Shaping a minibinder against a Maritalea N-acetyltransferase

The target is an N-acetyltransferase domain-containing protein from Maritalea, possibly just one domain of it: MSITLSRRPATLADLDALVELRVVAMQPSLEKLGRFNPARARQRLIDEYSPEHTTILLDNDQLIGCYALIPQDDFLYLAHLYLLPTYQGRGLGKMIVRELQARANKMCKNICLTALNNSDAEKFYEGLGFKVVERGEVDIRMEWRRPKTARI

The starting design was a 93-residue minibinder: MSEEERAERLFREYKRRAQELYEMAYETDDREFLEYLARKEREIEEEIRRAGGISEESKREIKERVNRLFRVIYRLFRRKMRRRGGLRRNRRR

The predicted pose of the binder on its target:
């Protein structure tokens, strides 16, 4: 119902909880594609974990999700955006991505990400103005291009 | 106290020690820090091996969870030193 959303920077100590969060958050999508493997799901987070670029999402001090926005030379990379299943489909992910798009726009940078090919994530990001720029067998790359300043 | 509670208490201690090492990794530029990390990891692994009242399966799980923490510390420190190593050579300028 009502969510008392708060955010904090991640630390190394959050790793164990975030590893399990990824398993739970990705299970429905990976099962739909016939690719759910918990060990692989854990390892994907471990390999990419960057506490200094990761934000913890809380509802009344309960861990419900995270995202990582990693600066690159010419763009921002959205490495993870995970929410517990009970928090999915409620507009929270859209709200967060819109916040990240506003930050990217102020920084004059596009946002890039990787999503599972043929997944609900592809449609989710397309609805937020991301476009597929490369389609692989397992993953796709998507880009949101910041709006340019209108001419006077 | 249950075996599970004993195992979680032990892991909480190692998580705390790993967090301290992570913070040190941010502050230091000493390349020998990798050897210090390896020694600390070995010390923790030996402590796990000798821990009383914990099954061998629980010990394997604790060791794996600790290894995950150390892999992150190693990766971040190595990445930091690579960037500085590349920038340190100003001969190209």
């Amino acid at each position: 119902m009502s969510i008392t959303l708060s955010r904090r920077p991640a630390t190394l100590a959050d790793l164990d909880a975030l590893v399990e969060l990824r398993v739970v958050a990705m299970q429905p999508s990976l099962e739909k594609l016939g690719r759910f493997n918990p060990a692989r799901a854990r390892q994907r987070l471990i390999d990419e974990y960057s506490p200094e670029h990761t934000t913890i999402l809380l509802d009344n001090d309960q861990l419900i999700g995270c995202y990582a926005l990693i600066p690159q030379d010419d763009f921002l990379y959205l490495a993870h955006l995970y929410l517990l299943p009970t928090y999915q489909g409620r507009g929270l992910g859209k709200m967060i991505v819109r916040e990240l798009q506003a930050r990217a726009n102020k920084m004059c940078k596009n946002i890039c990400l990787t999503a599972l090919n043929n997944s609900d994530a592809e449609k989710f990001y397309e609805g937020l103005g991301f476009k597929v720029v490369e389609r692989g067998e397992v993953d796709i790359r998507m880009e949101w291009r910041r709006p340019k300043t209108a001419r006077i | 106290m249950s075996e599970e509670e004993r195992a979680e208490r032990l892991f909480r201690e190692y998580k705390r020690r790993a967090q301290e090492l992570y913070e040190m990794a941010y502050e230091t530029d000493d390349r020998e820090f990798l050897e210090y990390l390896a020694r600390k990891e070995r010390e923790i692994e030996e402590e796990i091996r000798r821990a009383g009242g914990i099954s061998e399966e629980s010990k394997r799980e604790i060791k794996e969870r600790v290894n995950r923490l150390f892999r992150v510390i190693y990766r971040l420190f190595r990445r930091k030193m690579r960037r500085r190593g590349g920038l340190r050579r100003n001969r190209r300028r």

The site on the target combined a hydrophobic patch, formed by Leu12, Ala13, Leu15, Ile46, Tyr49 and Pro51, with charged neighbours such as Asp16, Arg42, Asp47 and Glu52. The binder met it with its first and third helices. Helix 1 lay against target Leu12, Ala13 and Pro51, while helix 3 ran across the site from Asp16 to Pro51.

Nothing here was measured: the structures were computed, and every effect came from comparing one predicted interface with another. Each mutant was built on the best design so far, the incumbent, and judged against it.

Mutant 1. Y22D and R65D together were predicted to bind far worse. Binder Tyr22, in helix 1, had rested on target Leu12 and Pro51, and Arg65, in helix 3, had formed a salt bridge with target Asp16. The mutant could not be placed reliably on the target. Putting an acid opposite Asp16 may have turned attraction into repulsion, but with both substitutions made at once, neither could be singled out.

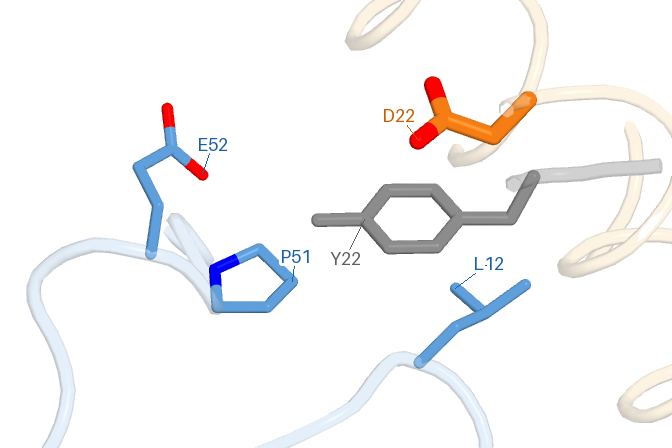
Y22D beside target Leu12, Pro51 and Glu52, with the mutant laid onto the earlier design's pose, the old side chain in gray, the new one in orange and target residues in blue. Only one of the repeated predictions is pictured each time, with dashes for its possible hydrogen bonds; some don't hold up in repeat predictions, and the text doesn't count them.

Mutant 2. R91Y left predicted affinity about where it was. Position 91 lay at the far end of the binder's helix 3, and neither arginine nor tyrosine made a lasting contact with the target. The aromatic ring apparently had nothing to engage, and the starting design remained the incumbent.

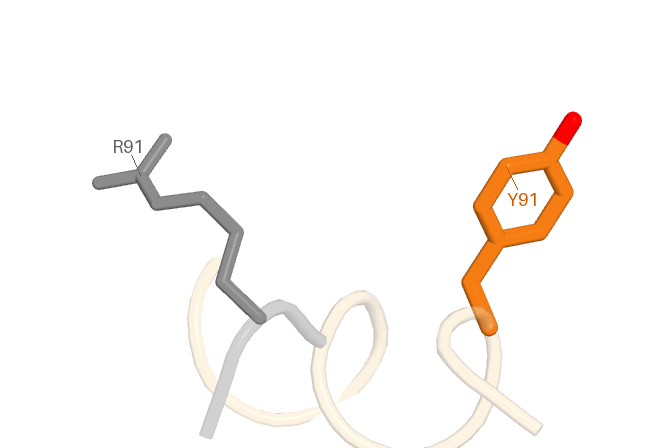
R91Y, with the old binder laid onto the new pose and no target residue near enough to draw.

Mutant 3. With R68A, computed binding went up. Binder Arg68, in helix 3, had touched target Ile46 and formed a salt bridge with Asp16, but it also sat close to the positive charge of target Arg42. Alanine kept the Ile46 contact and gave up both charge interactions. Relief from the repulsion probably outweighed the lost bridge, perhaps because binder Arg65 was already paired with Asp16. This mutant became the incumbent.

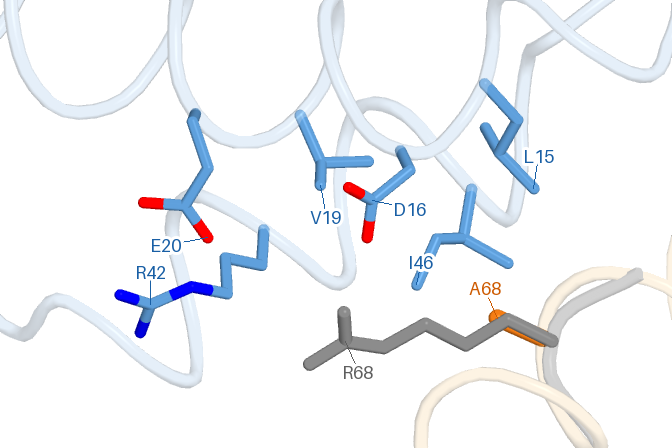
R68A among target Leu15, Asp16, Val19, Glu20, Arg42 and Ile46.

Mutant 4. Q19W was predicted to be highly damaging. From helix 1, binder Gln19 had hydrogen-bonded to the backbone of target Leu12 and Ala13. Tryptophan leaned on Thr11 and Ala13 but did not reproduce those bonds. Backbone groups near the start of a helix often need an outside partner, and a glutamine amide likely served them much better than a bulky ring.

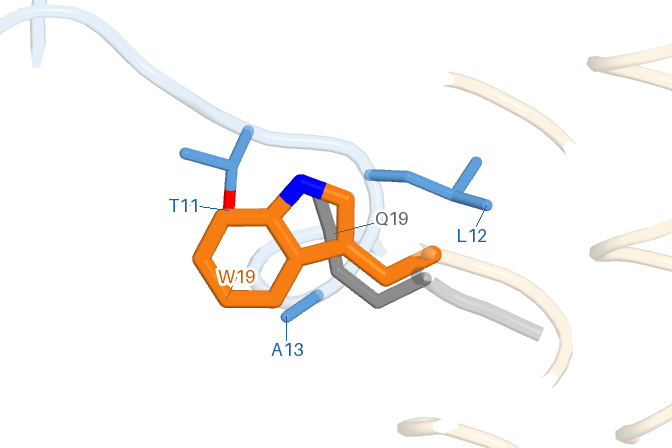
Q19W next to target Thr11, Leu12 and Ala13.

Mutant 5. R79Y was predicted to be tolerated, with no real gain or loss. In the incumbent, binder Arg79 reached from helix 3 to form a salt bridge with target Glu52, whereas tyrosine found no stable partner. The bridge seems to have been worth little, as is common for charge pairs at the wet edge of an interface. The substitution was not kept.

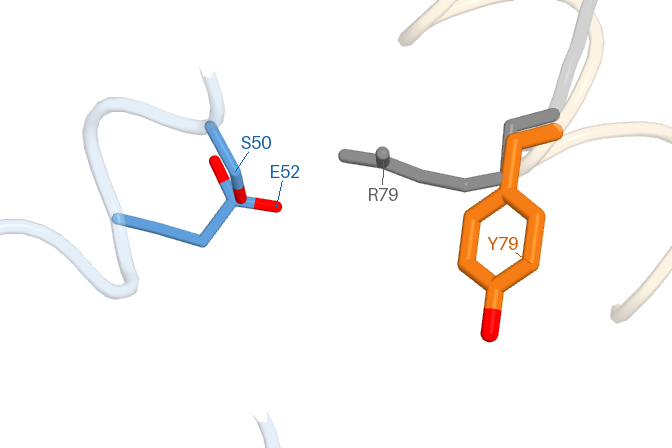
R79Y near target Ser50 and Glu52.

Mutant 6. Predicted affinity was far lower with Y22E. The contacts of binder Tyr22 with target Leu12 and Pro51 gave way to a complex with no trustworthy pose. Glutamate is flexible and charged, and might have been brought too near target Glu52, but without a reliable structure the cause stayed uncertain.

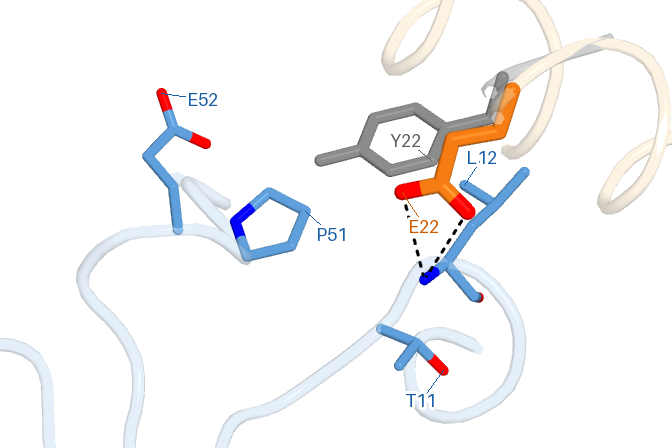
Y22E with target Thr11, Leu12, Pro51 and Glu52.

Mutant 7. R75M was predicted to diminish binding. Binder Arg75, in helix 3, had hydrogen-bonded to the backbone of target Ile46, Asp47 and Tyr49, where a target helix ends in a loop. Methionine merely lay against Asp47. It has much of arginine's length but cannot donate hydrogen bonds, which suggests that the polar tip was what suited this spot.

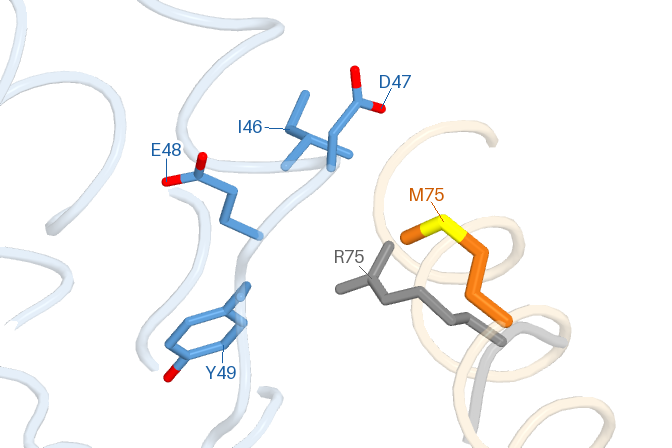
R75M facing target Ile46, Asp47, Glu48 and Tyr49.

Mutant 8. Computed binding went down sharply with L69V. Binder Leu69, in helix 3, had nestled against target Leu12 and Leu15 in the hydrophobic patch, and the valine mutant had no dependable pose. Valine is also nonpolar, but it is shorter, branches near the backbone and is less at home in a helix. It plausibly failed to fill the space that leucine had occupied.

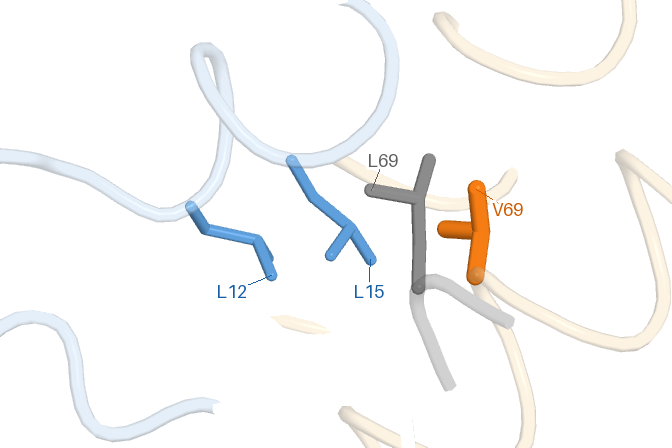
L69V opposite target Leu12 and Leu15.

Mutant 9. Y22D, this time as the only substitution, was predicted to bind better. Binder Asp22 kept the contact with target Leu12 and let go of Pro51. Elsewhere, binder Lys15 gained a hydrogen bond to the backbone of target Ala13, and the bridge from binder Arg79 to target Glu52 disappeared. The short side chain may have let helix 1 settle differently, though the contacts did not explain why aspartate and glutamate fared so differently. The result cast suspicion on R65D in mutant 1, although that mutant also still had Arg68. The new incumbent carried R68A and Y22D.

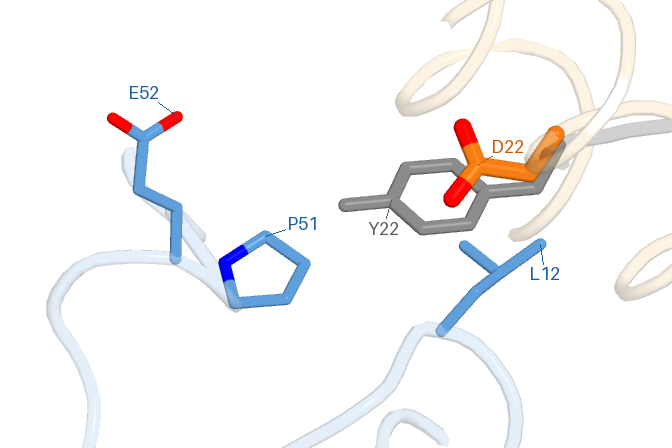
Y22D alongside target Leu12, Pro51 and Glu52.

Mutant 10. L76M lowered predicted affinity. Binder Leu76, in helix 3, had sat against target Pro51, while methionine only grazed Tyr49 and Glu52. Binder Arg75 picked up a contact with target Asp47, which did not make up the difference. Leucine's compact, branched end probably fitted the proline ring better than a more flexible chain did.

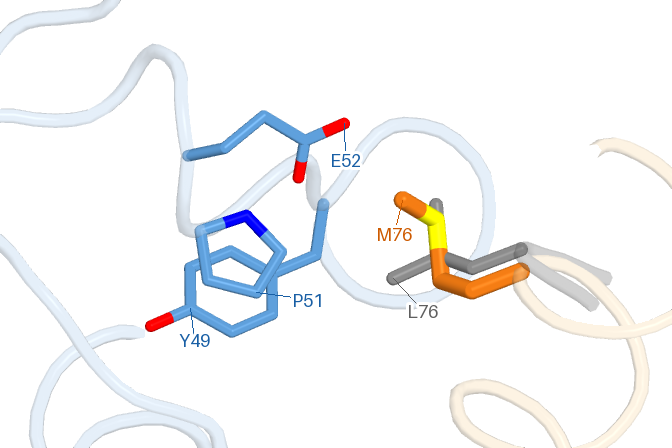
L76M near target Tyr49, Pro51 and Glu52.

Mutant 11. The pairing of A68Y with I73F was predicted to be severely damaging. In helix 3, binder Ala68 had touched target Ile46, and Ile73 had touched target Leu12. With aromatic rings at both positions, no convincing complex emerged. Crowding of a close-fitting surface was a reasonable guess, but either ring, or both, could have been responsible.

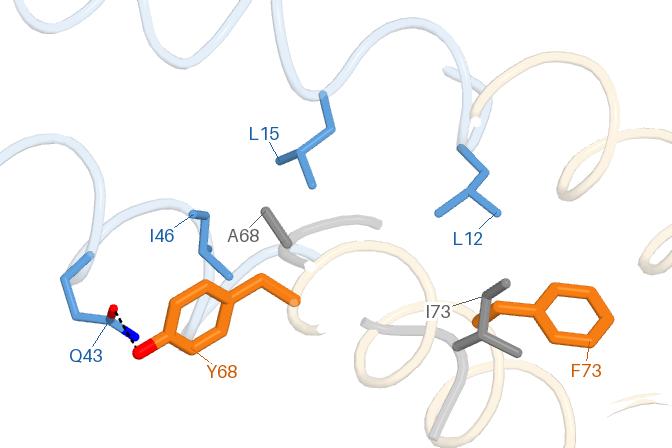
A68Y and I73F with target Leu12, Leu15, Gln43 and Ile46.

Mutant 12. Combining Q19M and R75M sent computed binding far down. Binder Met19 still touched target Leu12 and Ala13, and Met75 brushed Asp47 and Tyr49, but the backbone hydrogen bonds from both positions were gone. A new contact between binder Val72 and target Leu15 did not compensate. The drop was larger than for R75M alone on an earlier incumbent, consistent with both polar anchors mattering, though Q19M was never tested by itself.

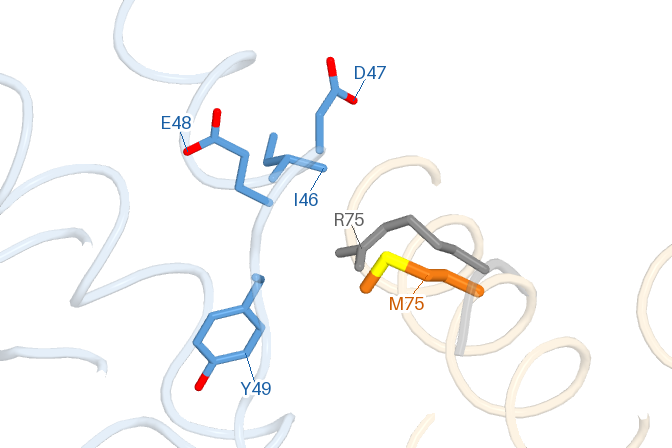
R75M beside target Ile46, Asp47, Glu48 and Tyr49.

Mutant 13. K15Q with G85A was predicted to boost binding. In helix 1, binder Gln15 kept the lysine's contact with target Ala13 and its hydrogen bond to that residue's backbone, while losing a salt bridge to Asp16. Binder Arg75 also gained a contact with target Asp47. Position 85, late in helix 3, had no persistent target contact before or after, although alanine generally steadies a helix more than glycine does. The contacts offered no clear reason for the gain, and the credit could not be divided. Both substitutions joined the incumbent.

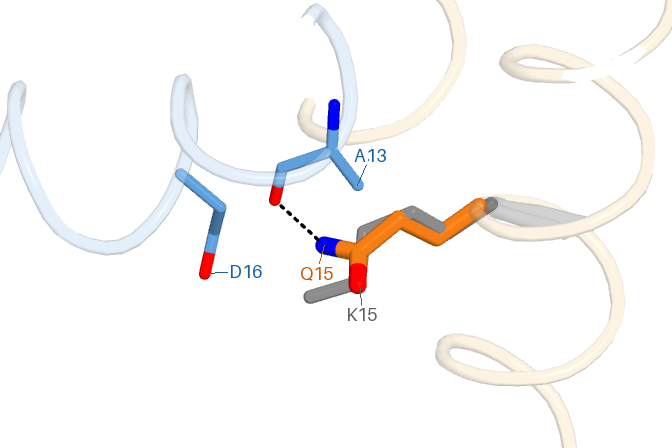
K15Q next to target Ala13 and Asp16.

Mutant 14. D22Y, which restored the original residue, was predicted to bind much worse. Binder Tyr22 touched target Leu12, regained Pro51 and added a hydrogen bond to Glu52. Other contacts were lost, however: binder Phe11 left target Asp16, Gln19 lost its bond to the backbone of target Ala13, and Leu76 came off target Pro51. The large ring seems to have made its own contacts at the expense of more valuable ones.

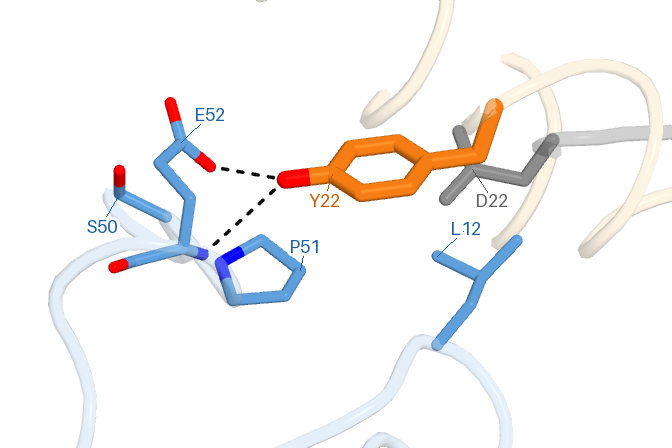
D22Y among target Leu12, Ser50, Pro51 and Glu52.

Mutant 15. With D22Y and R91Y together, predicted affinity was far lower. Binder Tyr22 again reached target Leu12, Pro51 and Glu52, and Tyr91 stayed clear of the target. Binder Val72 gained a contact with target Pro51, but Leu76 lost its own, and the bond from Gln19 to the Ala13 backbone broke once more. Since R91Y had been neutral earlier and D22Y alone had caused a similar drop, the tyrosine at position 22 was the likely cause.

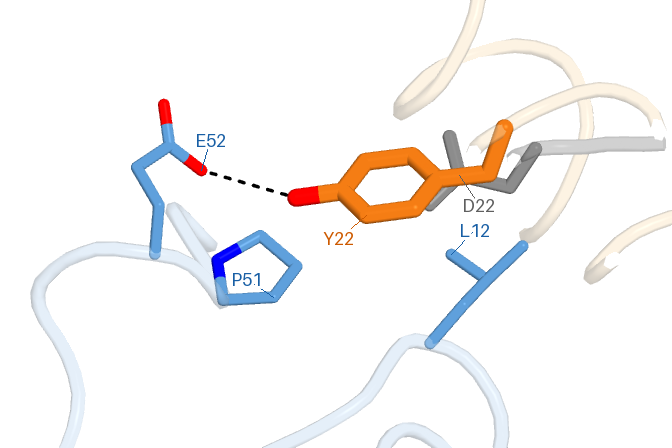
D22Y with target Leu12, Pro51 and Glu52.

The best design overall was mutant 13, carrying K15Q, Y22D, R68A and G85A. Its interface was modelled with confidence, and it was predicted to bind far better than the starting design.

Its sequence: MSEEERAERLFREYQRRAQELDEMAYETDDREFLEYLARKEREIEEEIRRAGGISEESKREIKERVNALFRVIYRLFRRKMRRRAGLRRNRRR

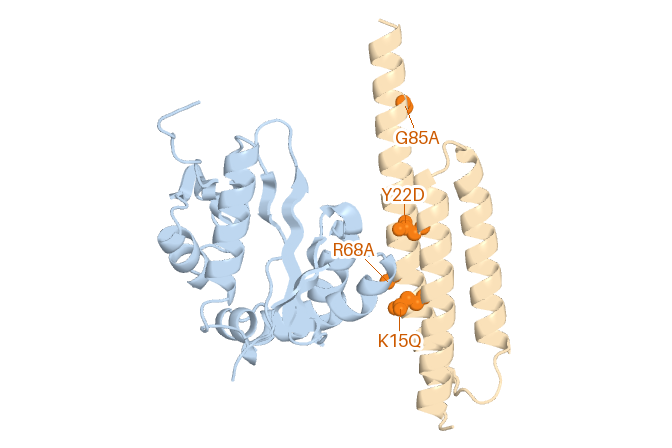
The whole final complex, with the target in pale blue, the binder in pale orange and side chains that differ from the start as orange spheres.

For this target, the predictions favored a close-fitting aliphatic core with polar anchors on either side. Binder Leu69, Val72 and Ile73 covered target Leu12, with Leu69 also reaching Leu15, and Leu76 covered Pro51. Leucine was preferred to valine at position 69 and to methionine at 76. The anchors were binder Gln19, bonded to the backbone of target Leu12 and Ala13, and Arg75, bonded to the backbone of Ile46, Asp47 and Tyr49. Both appeared to need side chains that donate hydrogen bonds, so hydrophobic replacements are best avoided.

Around that core, the predictions favored short side chains: alanine at binder position 68, which removed a positive charge near target Arg42, and aspartate at 22, in preference to tyrosine or glutamate. Reversing the charge of binder Arg65 opposite target Asp16, or placing rings at 68 and 73, looked risky, though these were only tried in pairs. Gln15 and Ala85 were likewise favored only as a pair, and positions 79 and 91 mattered little. Bonds to the target's backbone and a snug hydrophobic fit seemed to count for more than extra bulk or salt bridges at the rim.